# A minibinder against a rhodanese domain-containing protein from the PVC group

Target sequence: MSDPLPDPEAGMEISPARVCELLPAIARGEIALIDCREDDEWRFNRIEGARLVPLSGFGTAPLPEIPAIIYCHHGMRSIRATNLWRSRGHDQVWSMSGGIDRWSAEVDPSVPVY

Starting binder: QRELTEEEKEIVEALKEFLKYLIEEGYVSGDKLDDAERILENFLHLKDDGYTVEEKVEDFLEYVKFKIFMYKREQ

A model of the two together, with the target as the first chain:
């Protein structure tokens, strides 16, 4: 049960398959799973265990004090979010590649697509 | 947060015209876009830190695509 989050200096992305392996750590509160989409996207679908912090509101959002994985619809907004938090000193942040769309396709088909 | 440049204000006006076009052509209803202008402005007011105007517009348009999708489901 190692905690093999990637080296932050090696890149900003983490695959949906790897995030799936980390779900127990997320459930224990050891890693924050952040949905950076807007509220009505969140109401349509979400990954269980995630917390909503819209990218449009990042000017006032507090930095998490634990490692964080951020996702959005396709993985673009979450790259922006990861960059913003890293630029503010939070290096233990990654973007889930392909977002919730790829999560639906590869991990949990019960999550609807749009 | 920061003040918008004159160029960014022109971009806001152009995107508002695009949203109006979407409503007029029936891709989305006006009440489904009530928050869109506020969200666009929130994106643009974010400090840059490498997050460019072009990227902010791209990210806003991803949200608009969701609104179009939801409207189509209601039809």
């Amino acid at each position: 049960m190692s905690d093999p989050l990637p080296d932050p200096e090696a890149g900003m992305e983490i695959s949906p398959a790897r995030v799936c392996e980390l779900l127990p750590a997320i459930a224990r509160g050891e890693i924050a799973l952040i949905d950076c989409r807007e509220d009505d996207e969140w109401r349509f679908n979400r990954i269980e265990g995630a917390r909503l912090v819209p990218l449009s509101g990042f000017g006032t959002a507090p930095l998490p004090e634990i490692p964080a994985i951020i996702y959005c619809h396709h993985g673009m907004r979450s790259i922006r979010a990861t960059n913003l938090w890293r630029s503010r000193g939070h290096d233990q942040v990654w973007s889930m590649s392909g977002g919730i769309d790829r999560w639906s396709a590869e991990v949990d088909p019960s999550v609807p697509v749009y | 947060q920061r003040e918008l440049t004159e160029e960014e204000k022109e971009i806001v006006e152009a995107l508002k015209e695009f949203l109006k076009y979407l409503i007029e052509e029936g891709y989305v209803s006006g009440d489904k876009l009530d928050d869109a202008e506020r969200i666009l402005e929130n994106f643009l007011h974010l400090k840059d830190d490498g997050y460019t105007v072009e990227e902010k517009v791209e990210d806003f348009l991803e949200y608009v695509k969701f609104k179009i999708f939801m409207y189509k489901r209601e039809q």

Every structure and outcome here is a computed prediction of the interface, not a laboratory measurement.

## Helix 3 and the preceding loop

The first candidate made the binder changes E55Y/D59S/F66N/F69I, and predicted affinity was much lower than for the starting design, our baseline. Binder E55 and D59 had rested against target R80, D59 through a salt bridge, while binder F66 and F69 had covered target F44 and Y114. The candidate could not be placed reliably, perhaps because charge pairing and aromatic packing were disturbed together.

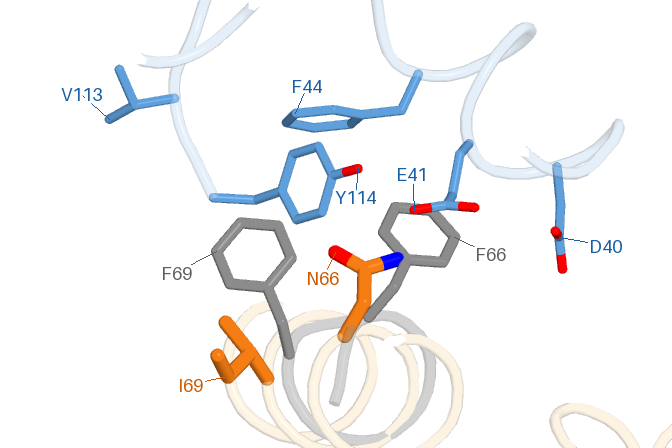
F66N and F69I laid onto the earlier pose near target D40, E41, F44 and Y114, with old side chains gray, new ones orange and target residues blue. The close-ups each come from a single predicted structure, whose polar contacts are dashed; the text follows the consensus of the predictions, so the two can differ.

With L46V/E55R, predicted affinity fell far below the baseline. Binder L46, in the loop, had packed against target F58, whereas the shorter valine only grazed target R80 and L84. Binder R55 left target R80 for the backbone of M76, plausibly through charge repulsion, and binder D49 replaced E58 as the salt-bridge partner of R80.

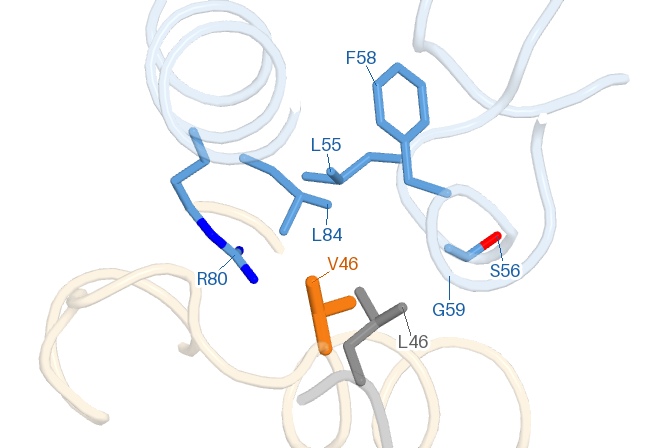
L46V with target L55, F58, R80 and L84.

## Helix 2 and the region around target E38 and R80

F43Y/D59H left predicted affinity essentially unchanged. Binder Y43, on helix 2, retained the phenylalanine's packing against target L55 and S56 and added hydrogen bonds to target E38 and R77, plus one from its backbone to R80. Binder H59 exchanged the salt bridge to R80 for a hydrogen bond, and binder Y51 lost target L55 and L84. Gains and losses may have cancelled, and the baseline stayed.

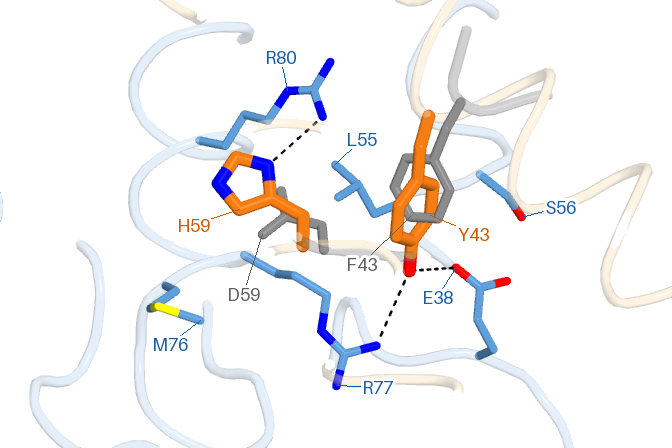
F43Y and D59H with target E38, L55, S56, R77 and R80.

F43E/R73L gave a much lower predicted affinity. Binder E43 formed a salt bridge with target R80 but abandoned L55 and S56, and binder L73 hardly reached target F44, where the arginine had packed. Binder N42 and L46 also lost their contacts with target S56 and F58. The new charge pair seems to have been poor compensation for that packing.

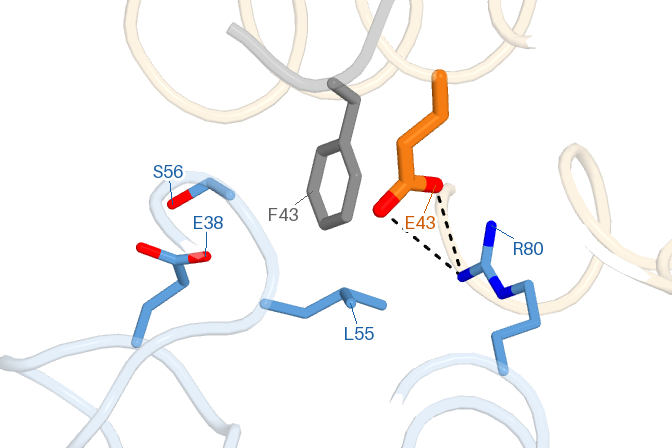
F43E with target E38, L55, S56 and R80.

Predicted affinity dropped sharply for I39Y/D49T/E62Y/R73V, which had no dependable pose. Binder I39 had lain against target E38 and binder R73 against target F44, while binder D49 and E62 had only brushed the surface. The bulky tyrosines might have crowded the interface, but the contacts could not establish that.

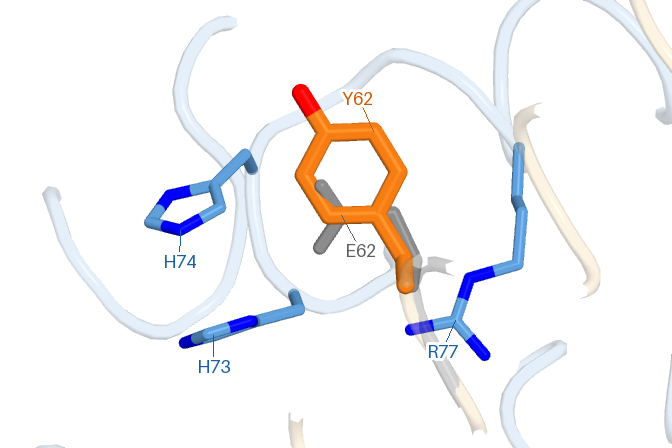
E62Y laid onto the earlier pose beside target H73, H74 and R77.

## The aromatic patch and the arginine site

For N42Q/Y51V/D59W/F66M, predicted affinity was far lower. Binder Q42 still met target S56, but binder V51 kept only R80 from the tyrosine's contacts with target L55, R80 and L84. Binder W59 packed against R80 without a salt bridge, and binder M66 no longer reached target F44. Lost charge pairing and thinner aromatic packing could both have contributed.

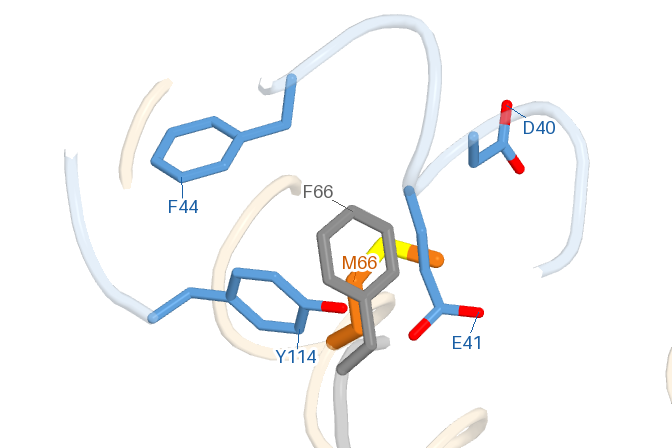
F66M with target D40, E41, F44 and Y114.

The next candidate, F43R/R73Y, also had much lower predicted affinity. Binder F43 had rested on target L55 and S56, and binder R73 on target F44. No credible complex emerged, though an arginine at 43 would probably sit poorly beside a leucine and near the target's own R77 and R80.

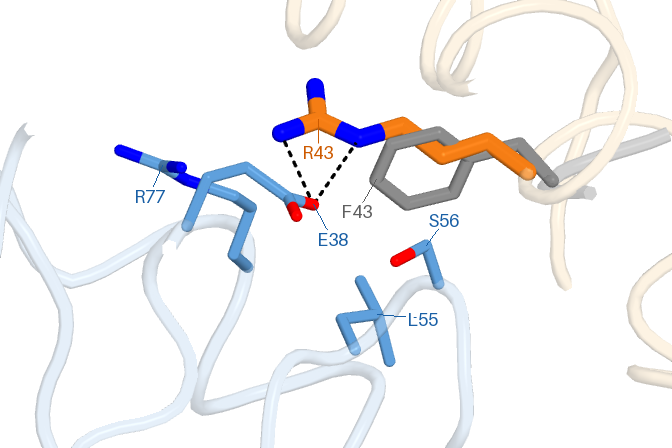
F43R with target E38, L55, S56 and R77.

D59N/F69T lowered predicted affinity greatly. Binder N59, similar in size to aspartate but uncharged, packed against target L55 and R77 and let go of R80. Binder T69 made no lasting contact where the phenylalanine had covered target F44 and Y114, suggesting it was too short for that aromatic patch.

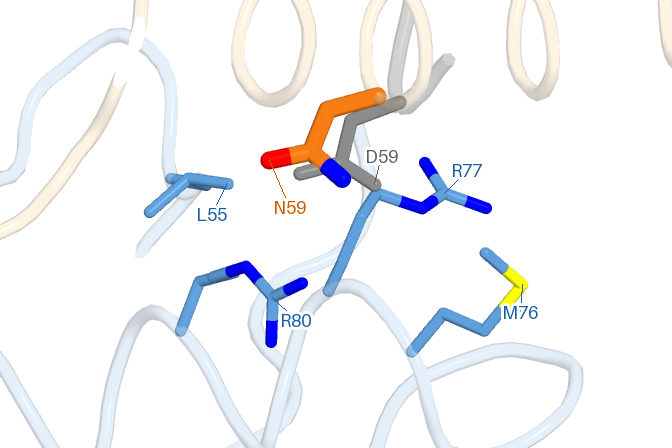
D59N with target L55, M76, R77 and R80.

## Along the acidic edge

I39V/F43V/Y63R/R73Y came out far lower in predicted affinity, with its placement unresolved. Binder Y63 had lain across target E38, D40 and E41 and hydrogen-bonded to D40. Arginine might seem suited to those acids, but it lacks the tyrosine's ring, and the valines also trimmed helix 2 where it met target E38, L55 and S56. No single change could be blamed.

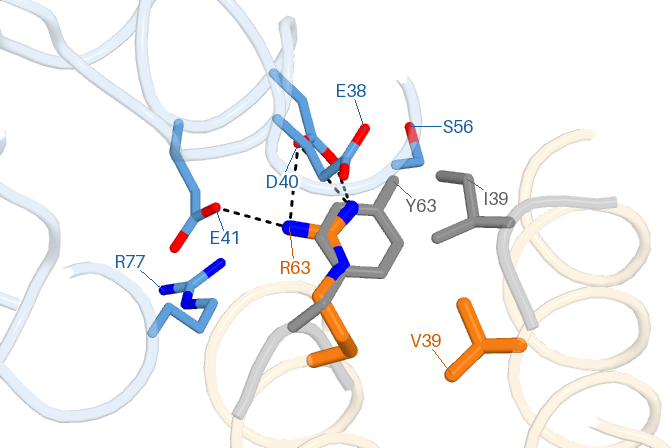
Y63R and I39V with target E38, D40, E41, S56 and R77.

After I39E/F66A, predicted affinity was much lower. Binder E39 made no stable contact, possibly repelled by target E38, against which the isoleucine had packed. Binder A66 held only target Y114, losing D40, E41 and F44. The binder shifted, and its N42 and F43 came away from the target's L55–S56 loop.

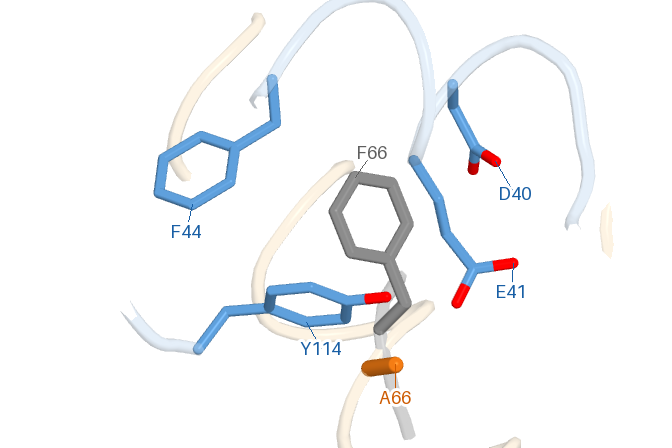
F66A with target D40, E41, F44 and Y114.

F43Y/F66Y had lower predicted affinity, though the drop was not as steep. Binder Y43 again hydrogen-bonded to target E38, while binder Y66 kept the phenylalanine's packing and bonded to the backbone of target D40. However, binder Y63 stopped packing against D40, and binder Y51 left target L55 and L84. Since F43Y had been tolerated alongside D59H, the hydroxyl at 66 was suspect, although it was not tested alone.

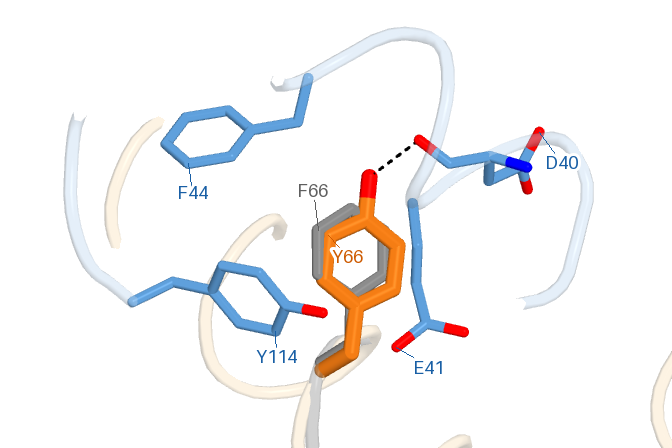
F66Y with target D40, E41, F44 and Y114.

With F43Q/F66V, predicted affinity fell steeply and the binder found no convincing position. Both rings were gone, one from target L55 and S56 and the other from the site lined by target D40, E41, F44 and Y114. Glutamine and valine presumably could not supply the same broad, flat surfaces.

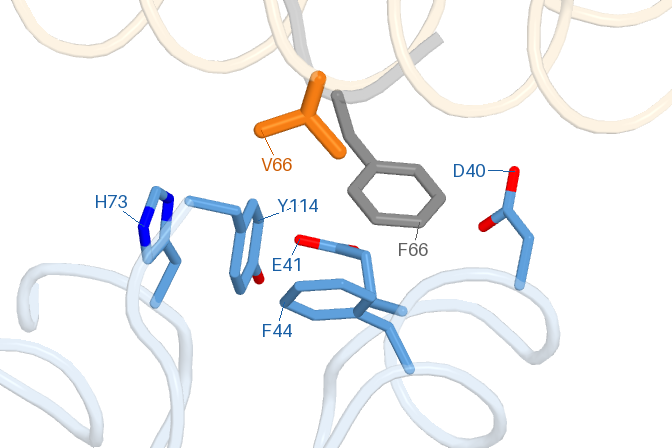
F66V with target D40, E41, F44 and Y114.

## Across helices 2 and 3

A36L/I39T/F43Y/D59H had higher predicted affinity and became the baseline. Binder Y43 again bonded to target E38, R77 and R80 while covering L55 and S56. Binder H59 traded the salt bridge for a hydrogen bond to R80 and reached target M76, and binder D48 now supplied a salt bridge to R80.

Because F43Y/D59H alone had been neutral, A36L/I39T apparently made the difference in this setting. The direct contacts did not show how: binder 36 had no persistent target partner before or after, and binder T39 packed against target E38 as the isoleucine had.

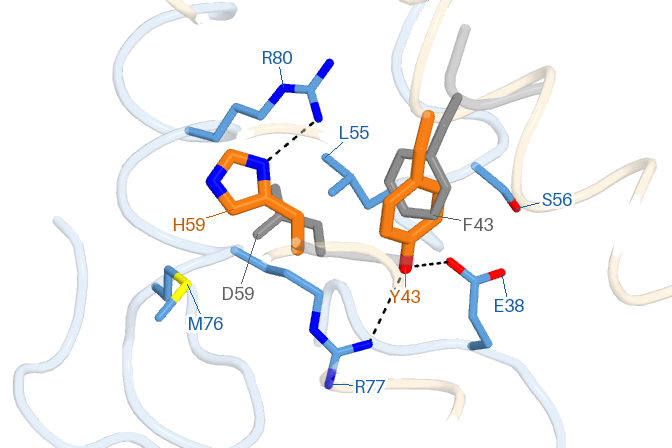
F43Y and D59H with target E38, L55, S56, M76, R77 and R80.

Against this new baseline, K56L/Y63E/F66Y/F69W was far lower in predicted affinity and yielded no trustworthy complex. Removing binder K56 might have eased repulsion from target R80. But binder E63 put an acid where tyrosine had faced target E38, D40 and E41, and the larger rings at binder 66 and 69 may have fitted poorly against target F44 and Y114.

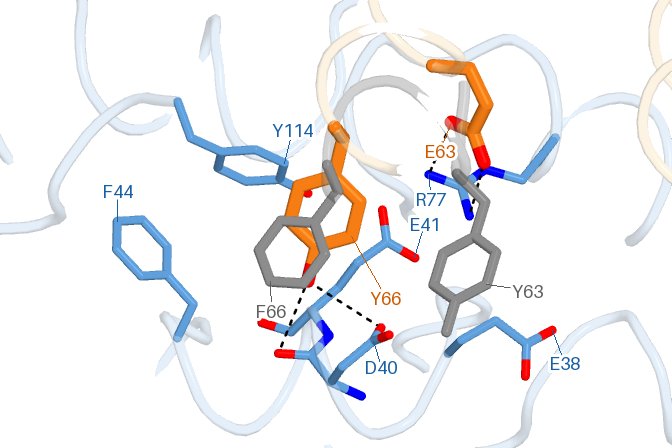
F66Y and Y63E with target E38, D40, E41, F44 and Y114.

E58P/F69K brought a large fall in predicted affinity, and the pose was uncertain. Binder E58 had only skimmed target M76, but a proline there could distort helix 3. The lysine at binder 69 also removed the ring that had lain against target F44 and Y114.

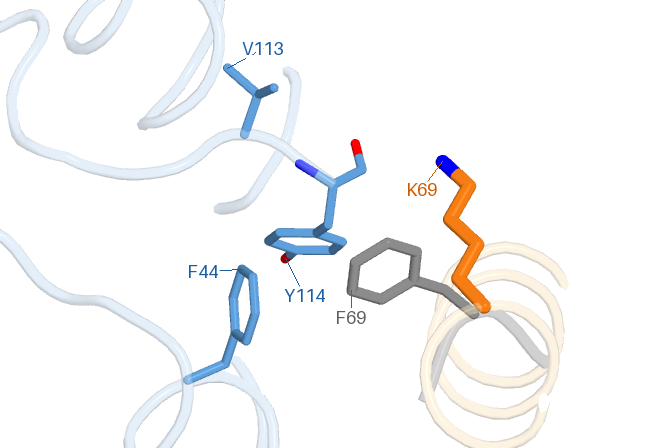
F69K with target F44, V113 and Y114.

For K32D/Y51V, predicted affinity was higher, and both changes were kept. Binder V51, in the loop, still packed against target R80 but lost the tyrosine's hydrogen bond to target N83. Binder K32 had made no regular contact, whereas D32 sat near the like-charged target D40, as binder D35 now did too. These contacts did not explain the gain, and Y51V had appeared earlier in a candidate with much lower predicted affinity, so neither change could be credited individually.

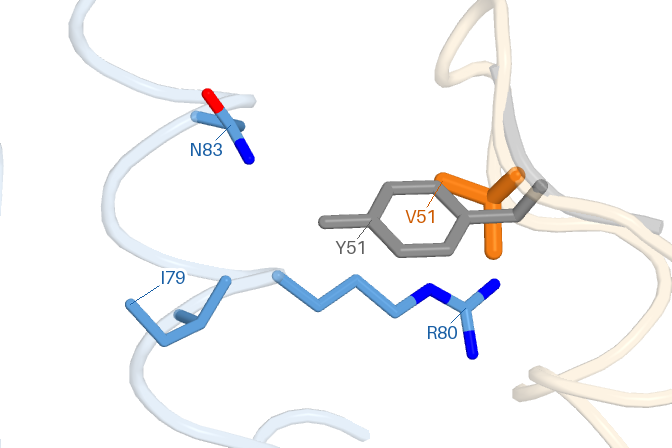
Y51V with target I79, R80 and N83.

## The whole interface

That last candidate was the best overall, with a confidently modelled interface and higher predicted affinity than the start. It carried K32D/A36L/I39T/F43Y/Y51V/D59H.

Final binder: QRELTEEEKEIVEALKEFLKYLIEEGYVSGDDLDDLERTLENYLHLKDDGVTVEEKVEHFLEYVKFKIFMYKREQ

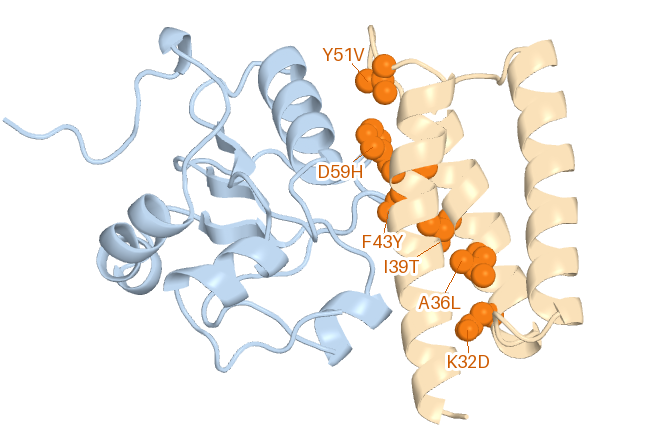
The final complex, with the target pale blue, the binder pale orange and side chains that differ from the start as orange spheres.

The predictions favor aromatic packing at both ends of this site. At one end, binder F66 and F69, supported by M70, covered target F44 and Y114. Next to them, binder Y63 and K67 met the acidic edge through a hydrogen bond and a salt bridge to target D40. At the other end, binder 43 suited a ring against target L55 and S56, with tyrosine adding bonds to E38 and R77, and binder L46 reached target F58.

Target R80 appeared to want polar partners, supplied in the end by binder H59 and D48, so aspartate at 59 was not essential. Threonine at binder 39 and valine at 51 were compatible with higher predicted affinity.

The predictions argue against small or charged replacements for the rings at binder 43, 63, 66 and 69, an acid at 39 facing target E38, and proline within helix 3. Every candidate that altered F66 or F69 had lower predicted affinity, even with another aromatic in its place. All candidates combined several changes, so these preferences remain inferences.